# Reading a nanobody interface with a sporulation protein

The target is a sporulation protein from Eubacteriales, or possibly one domain of it. The nanobody's site lies mostly on strands, where aromatic side chains sit alongside charged ones.

Target sequence: MKDKLIDHVSDAAEMPKDVALKAPILTLTGRTELTIENYRGIQEYSELLIRVQTGSGEVRIKGKNLWIEYYTNLEMLIRGRIIAVEFKN

Starting nanobody: QLQLVETGGGLVKPGGSLRLSCVVSGFDFIFPRLAWVRQAPGKELEWVSSIDSISGKTYYEDSVKGRFTISTDNAKNTLYLQMSSLKPEDTAVYYCARLRGPYDTGLEGVSHWGQGTQVTVSS

This is the structural model for those sequences.
Amino acid sequence: MKDKLIDHVSDAAEMPKDVALKAPILTLTGRTELTIENYRGIQEYSELLIRVQTGSGEVRIKGKNLWIEYYTNLEMLIRGRIIAVEFKN
Amino acid sequence: QLQLVETGGGLVKPGGSLRLSCVVSGFDFIFPRLAWVRQAPGKELEWVSSIDSISGKTYYEDSVKGRFTISTDNAKNTLYLQMSSLKPEDTAVYYCARLRGPYDTGLEGVSHWGQGTQVTVSS
Repeated sequence: MKDKLIDHVSDAAEMPKDVALKAPILTLTGRTELTIENYRGIQEYSELLIRVQTGSGEVRIKGKNLWIEYYTNLEMLIRGRIIAVEFKN
Repeated sequence: QLQLVETGGGLVKPGGSLRLSCVVSGFDFIFPRLAWVRQAPGKELEWVSSIDSISGKTYYEDSVKGRFTISTDNAKNTLYLQMSSLKPEDTAVYYCARLRGPYDTGLEGVSHWGQGTQVTVSS
């Protein structure tokens, strides 16, 4: 994994093995709240774009005024105006 | 429940330095967006500094730029304010605050407050 990110969310080296191997679970509530479970880390973080590494590839959250409300080793909560959620390999 | 507990205040002479700490507890969560707010005697609350610890972006009120440094230690779930070149005008109760929403500066995003720690700058 490249060190392009601010690694403040990620404790990927400390993540439980079963979380790292599981598929990501995304829960979108309306257009303003996205919970991502079983993430591996954050590749990029701005008010317009959040790029999240998962076991199934990268997830890109595009929007406006995006922020991470809180995180744990298991999940993160993203809020803001969510415009798109894209999956990349 | 979320708790914010400030320490490190005290009496210091002009030109001196202090480091304030704020321990965030009550959940096994990291809250990346935090701030310092102060209230001088007889004055309104004044936002001082904010940080988003994921991006590393920091923001400072004009009168403290170059003198104060905000930082975090996520392993200890602790927010810091390193204050240098202190002036009598910096005398205030300093509050740790959690921010919600898109607001990087000011008071609008504050959702949770600490109890405050007194800083007195006096000869």

All structures and binding effects described here are computed, and none is a laboratory measurement. Numbering runs sequentially along each chain and follows no antibody scheme. Each variant is built on and compared with the reference, the best design so far, which is initially the starting nanobody.

## 1. I30V/S55V

Ile30 in the binder's CDR1 rests against target Tyr71, their backbones hydrogen-bonded, while Ser55 in CDR2 touches target Tyr45. What happens when both become valine?

Predicted binding is reduced, and no reliable pose emerges to show which change is responsible.

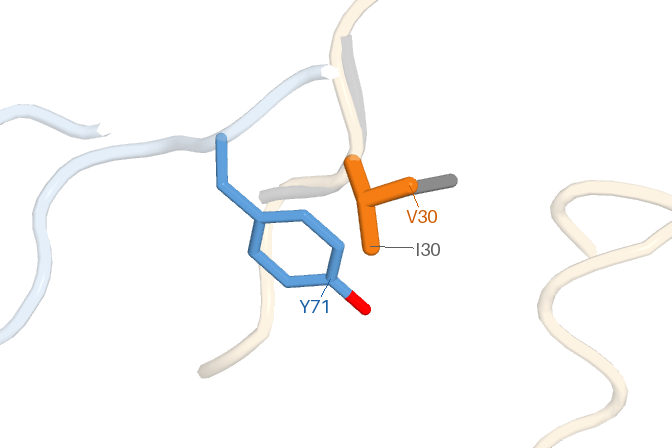
I30V beside Tyr71, with the old side chain gray, the new one orange and target residues blue. Dashes in these pictures mark polar contacts in a single prediction; some don't hold up in repeat predictions, and the text doesn't count them.

## 2. F29L

Phe29 in CDR1 lies against target Tyr70 and Thr72. How does leucine compare?

Predicted binding is about unchanged, so phenylalanine stays. Leucine keeps the Tyr70 contact but loses Thr72, suggesting that the latter contributes little.

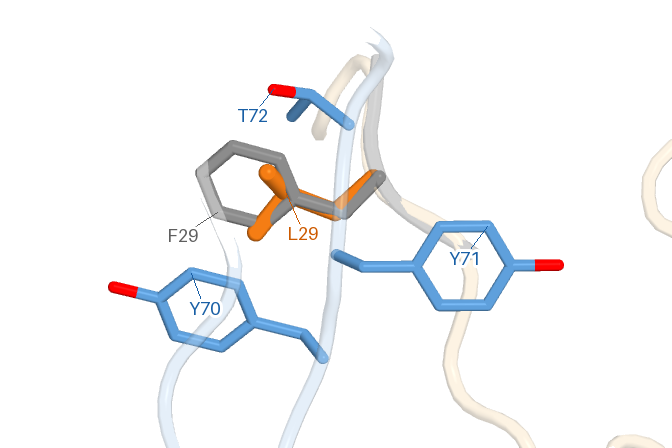
F29L near target Tyr70, Tyr71 and Thr72.

## 3. R100S

Arg100 in CDR3 lies against target Glu69 in a salt bridge, close to target Arg79. What does serine do here?

Computed binding goes up, and this becomes the reference. Ser100 hydrogen-bonds to Glu69. Relief from repulsion between the arginines probably outweighs the lost salt bridge.

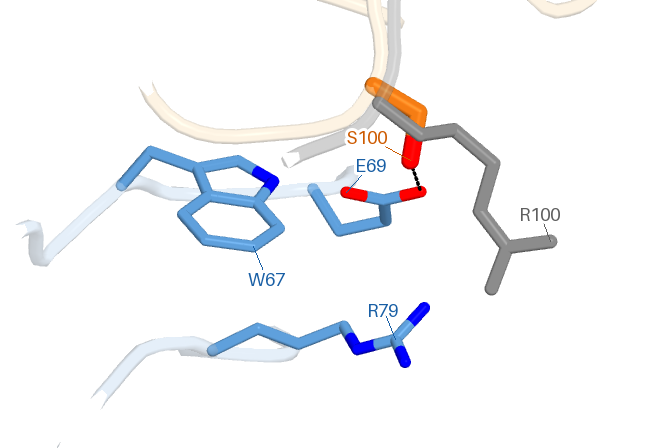
R100S with target Trp67, Glu69 and Arg79.

## 4. S55R

Binder Ser55 touches target Tyr45. What follows from a long, positive arginine?

Predicted binding stays about level, and the reference stands. Arg55 touches Tyr45 and hydrogen-bonds to the backbone of target Leu66, a gain perhaps offset by the cost of immobilizing a flexible side chain.

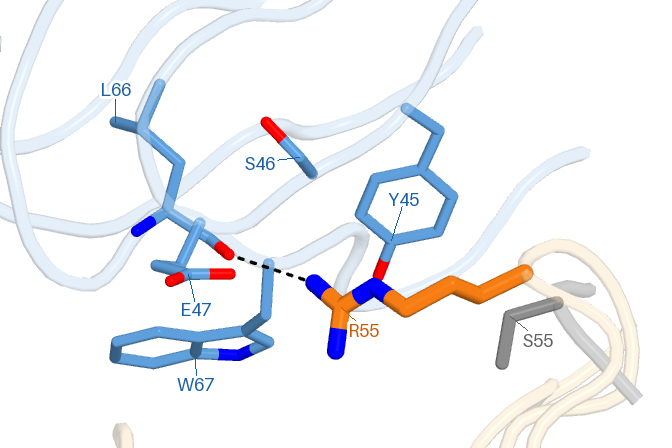
S55R near target Tyr45, Leu66 and Trp67.

## 5. D28G

Asp28 in CDR1 only grazes target Thr72. What is the effect of glycine?

The change is predicted to improve binding and is carried forward. Gly28 merely brushes target Tyr71 and Thr72, so contacts do not explain the gain. Greater backbone freedom or removal of the charge may help.

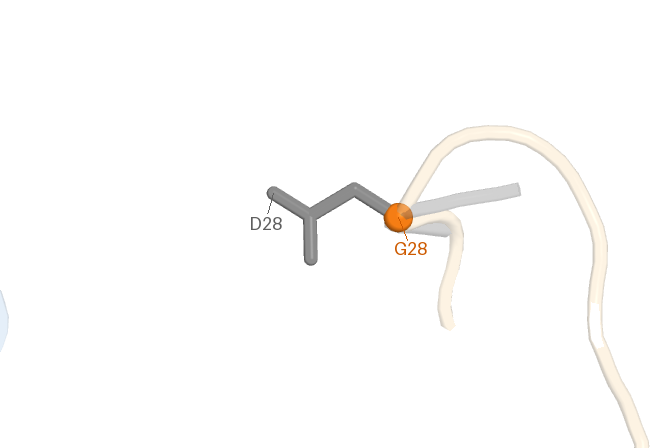
D28G, with no target residue close enough to be drawn.

## 6. F29V/P102I

Binder Phe29 meets target Tyr70 and Thr72, and Pro102 in CDR3 meets target Asn65 and Trp67. How do valine and isoleucine fare?

Predicted binding is weaker. Both new residues keep the same partners, so the contacts offer no explanation, and neither change can be singled out.

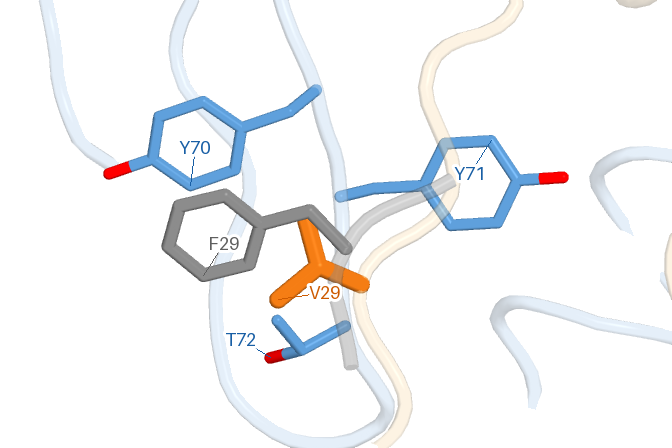
F29V beside target Tyr70, Tyr71 and Thr72.

## 7. P32I

Pro32 in CDR1 nestles against target Ile68 and Tyr71. What happens with isoleucine, another nonpolar residue?

Computed binding goes down sharply, and the binder cannot be placed reliably. Proline's compact ring and constrained backbone may matter more than nonpolar character alone.

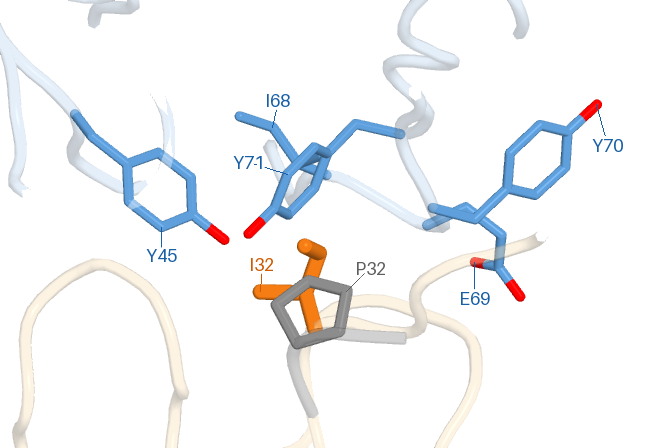
P32I laid onto the reference pose, near target Ile68 and Tyr71.

## 8. P32Y/I54N

Binder Pro32 and CDR2's Ile54 both contact target Ile68 and Tyr71, and Ile54 also reaches target Tyr45. What do tyrosine and asparagine bring?

Predicted binding is greatly reduced, with no dependable pose. Crowding at position 32 or lost nonpolar contact at 54 could be responsible.

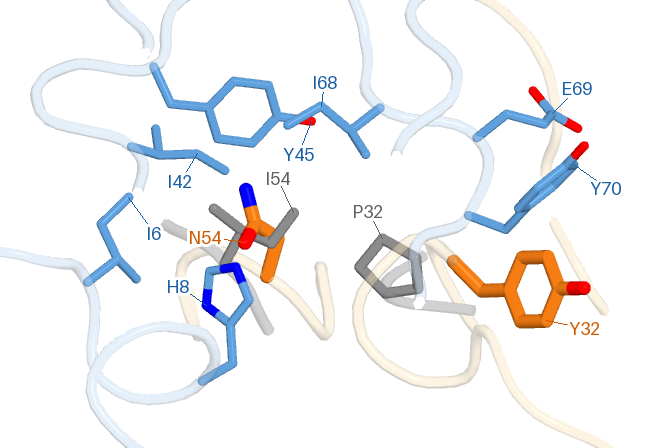
P32Y/I54N overlaid on the reference pose, near target Ile42, Tyr45 and Ile68.

## 9. F31R/P32Y

In CDR1, Phe31 leans on target Tyr70, and Pro32 on target Ile68 and Tyr71. What if they become arginine and tyrosine?

The pair is predicted to impair binding severely, leaving the pose uncertain. Replacing Pro32 might account for this alone, so the cost of F31R is unknown.

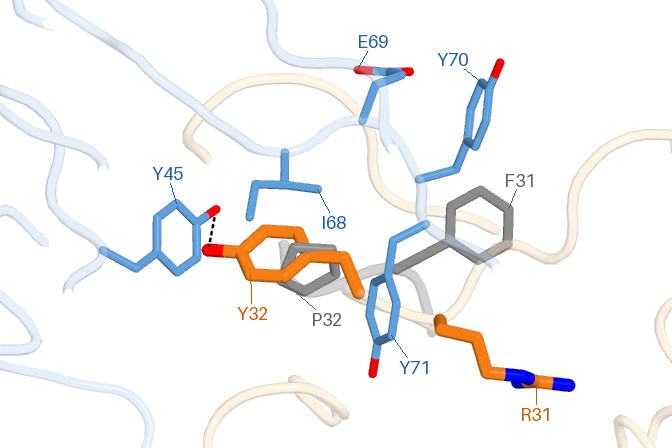
F31R/P32Y with target Ile68, Tyr70 and Tyr71.

## 10. S55D/D104M

Binder Ser55 touches target Tyr45, while Asp104 in CDR3 has no consistent target contact. What comes of aspartate at 55 and methionine at 104?

Predicted binding is stronger, and both changes enter the reference. Asp55 still touches Tyr45, Met104 finds no steady partner, and binder Ser100 gains a hydrogen bond to target Arg79. CDR3 may settle differently, but neither change can take individual credit.

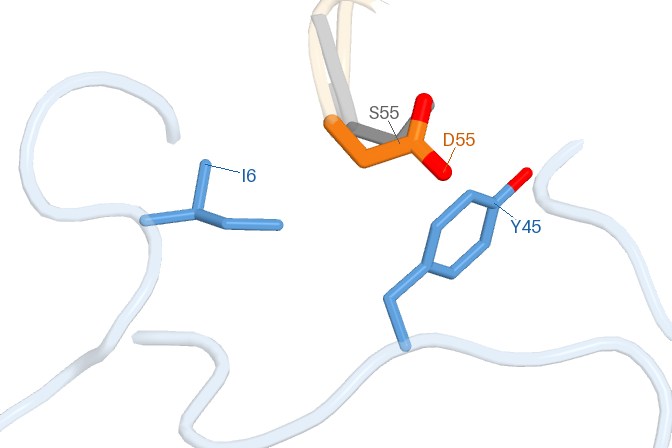
S55D beside target Ile6 and Tyr45.

## 11. S100R/P102S

Binder Ser100 hydrogen-bonds to target Glu69 and Arg79, and binder Pro102 rests on target Asn65 and Trp67. How do arginine and serine, respectively, compare?

Computed binding drops steeply. Arg100 regains the Glu69 salt bridge but again sits near Arg79, Ser102 keeps only Asn65, and binder Ile54 picks up target Leu5. Charge repulsion and the lost Trp67 contact plausibly both contribute.

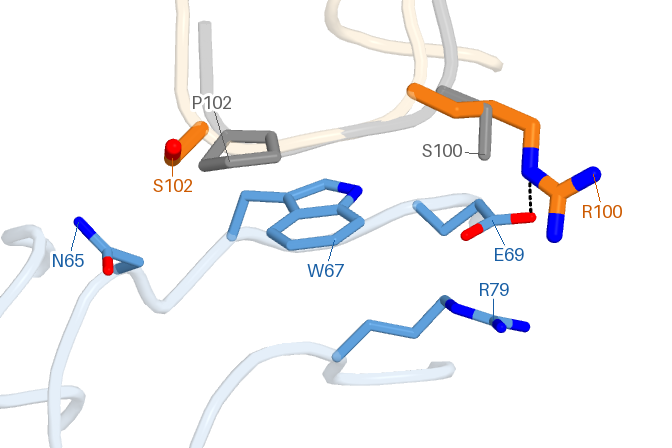
S100R/P102S with target Asn65, Trp67, Glu69 and Arg79.

## 12. R33K/G101A

Arg33 in CDR1 lies against target Trp67, while Gly101 in CDR3 skims target Trp67 and Glu69. What do lysine and alanine do?

Predicted binding is much weaker, and no trustworthy pose results. Lysine keeps the charge but lacks arginine's flat end group, which may suit the tryptophan ring. Alanine could also strain CDR3.

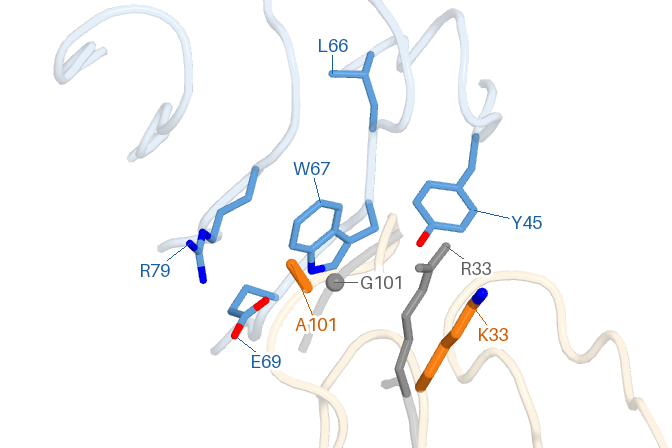
R33K/G101A laid onto the reference pose, near target Trp67 and Glu69.

## 13. R33S

What if binder Arg33, which contacts target Trp67, becomes serine with no other change?

Predicted binding is strongly reduced, and the binder's placement is unclear. This isolates position 33, where serine is probably too short to cover the tryptophan.

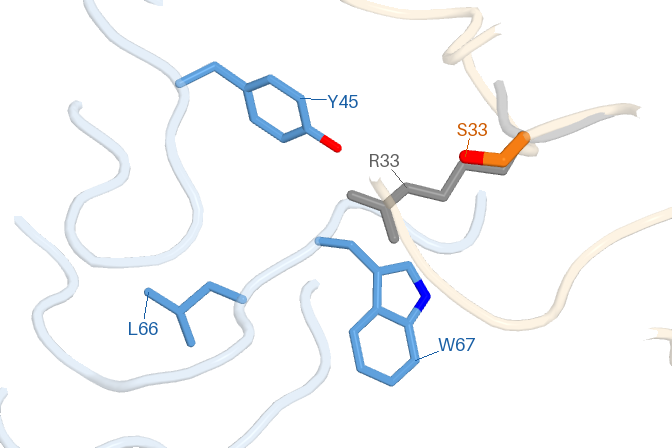
R33S overlaid on the reference pose, near target Tyr45, Leu66 and Trp67.

## 14. P32R

Binder Pro32 sits against target Ile68 and Tyr71. How does arginine fare there?

Computed binding falls a long way, without a reliable pose. As with isoleucine and tyrosine, a larger residue lacking proline's backbone constraint seems to fit poorly.

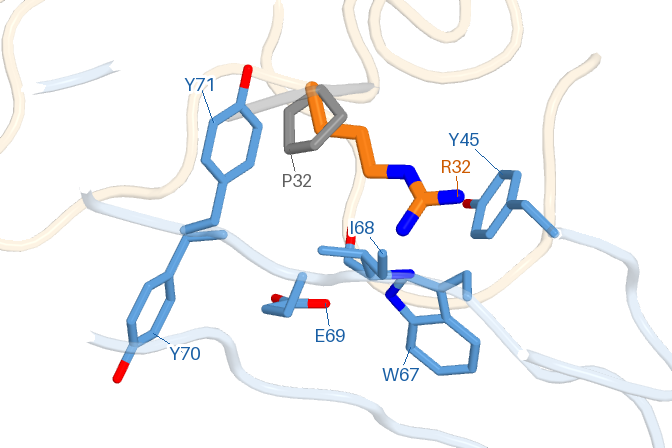
P32R laid onto the reference pose, near target Trp67, Ile68 and Tyr71.

## 15. F31V/G101F

Binder Phe31 contacts target Tyr70, and binder Gly101 lightly touches target Trp67 and Glu69. What happens with valine at 31 and phenylalanine at 101?

Predicted binding is far weaker, with the pose unresolved. Lost aromatic contact in CDR1, added bulk in CDR3, or both could explain it.

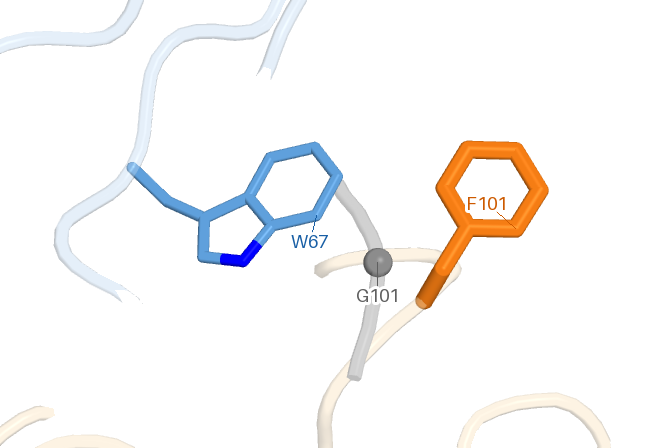
G101F beside target Trp67.

## 16. I30F

Binder Ile30 rests on target Tyr71 and shares a backbone hydrogen bond with it. What does phenylalanine do?

Predicted binding is essentially unchanged, so isoleucine stays. Phe30 keeps both interactions, although hydrogen bonds from binder Asn74 to Tyr71 and binder Ser100 to target Arg79 disappear. The tolerance may reflect a contact made partly through the backbone.

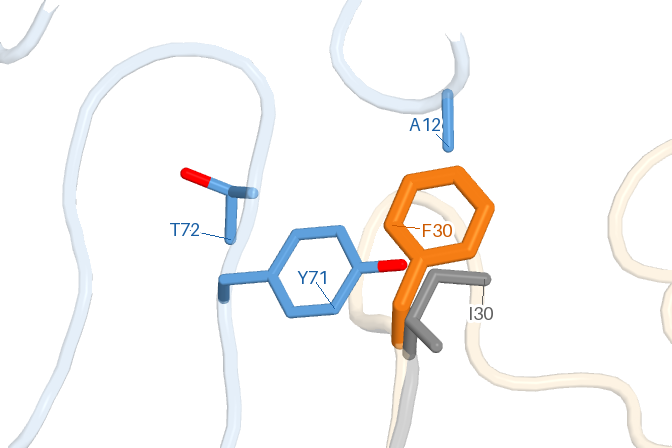
I30F with target Ala12, Tyr71 and Thr72.

## 17. R98K/G101Y

In CDR3, Arg98 forms a salt bridge with target Glu69, and Gly101 grazes target Trp67 and Glu69. What follows from lysine and tyrosine?

Together they are predicted to impair binding greatly. Lys98 keeps the bridge, and Tyr101 contacts target Asn65 and Trp67, hydrogen-bonding to the former. However, the pose shifts: binder Asp52 stops resting on target Tyr45, and binder Ser100 loses its hydrogen bonds to target Glu69 and Arg79. Tyrosine's bulk may drive this, though the changes are not separated.

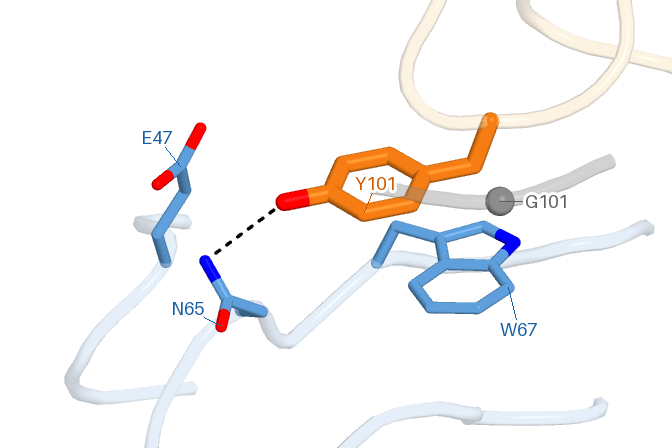
G101Y near target Glu47, Asn65 and Trp67.

## 18. I54Y

Binder Ile54 sits among target Ile42, Tyr45, Ile68 and Tyr71. How does tyrosine compare?

Computed binding goes down by a wide margin. Tyr54 keeps those neighbors and adds target His8, so lost contacts are not the explanation. A large ring with a polar tip may fit this mostly nonpolar patch badly.

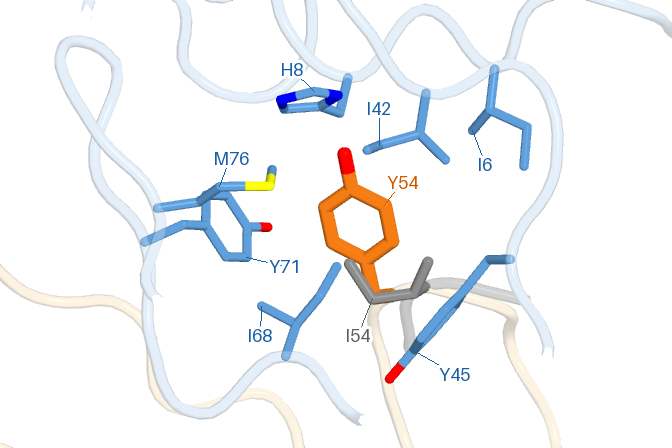
I54Y among target His8, Ile42, Tyr45, Ile68 and Tyr71.

## 19. I30M/R98P

Binder Ile30 lies against target Tyr71 and bonds to its backbone, while binder Arg98 pairs with target Glu69. What do methionine and proline do?

Predicted binding is heavily reduced, and no convincing pose is found. Proline cannot form the salt bridge and may distort CDR3, but a cost from methionine cannot be excluded.

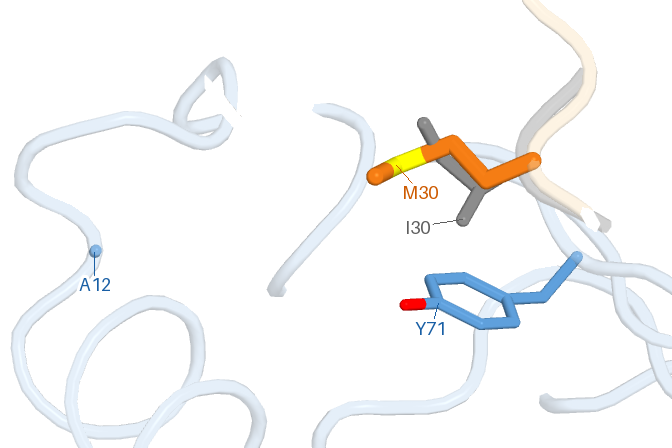
I30M beside target Ala12 and Tyr71.

## The resulting design

The best design overall is variant 10, carrying D28G/S55D/R100S/D104M. Its predicted binding is far stronger than the starting nanobody's, and its interface is modelled with confidence.

Final sequence: QLQLVETGGGLVKPGGSLRLSCVVSGFGFIFPRLAWVRQAPGKELEWVSSIDSIDGKTYYEDSVKGRFTISTDNAKNTLYLQMSSLKPEDTAVYYCARLSGPYMTGLEGVSHWGQGTQVTVSS

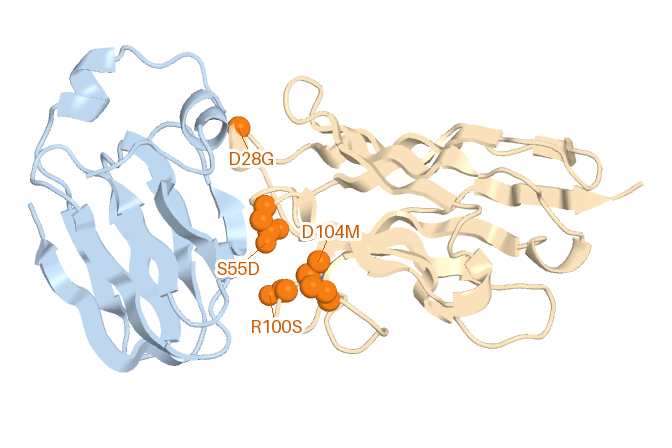
The final complex, with the target pale blue, the binder pale orange and side chains that differ from the start as orange spheres.

## What this target wants from a binder

The predictions favor a CDR1 that lies along target residues Trp67 to Thr72. Compact Pro32 and long, flat-tipped Arg33 have the clearest support, since replacing either alone is very costly. Position 29 accepts phenylalanine or leucine, and position 30 isoleucine or phenylalanine with the backbone hydrogen bond intact. Aromatic Phe31 appears worth keeping, though it is only changed in pairs.

In CDR2, they favor nonpolar isoleucine over tyrosine at 54, while position 55 accommodates serine, arginine or aspartate. Binder Asp52 and framework Asn74 hydrogen-bond to target Tyr45 and Tyr71, respectively, but neither is varied.

In CDR3, the favored arrangement pairs Arg98 with target Glu69, puts small, neutral Ser100 by target Glu69 and Arg79, and keeps Gly101 and Pro102 near target Trp67. Support for 98, 101 and 102 comes only from paired changes. At the margins, glycine is preferred to aspartate at 28, and Met104 is favored in combination with Asp55.

The predictions argue against replacing Pro32, shortening Arg33, placing a positive charge beside target Arg79, and adding bulk at 54 or, probably, 101. Extra contacts alone do not ensure stronger predicted binding.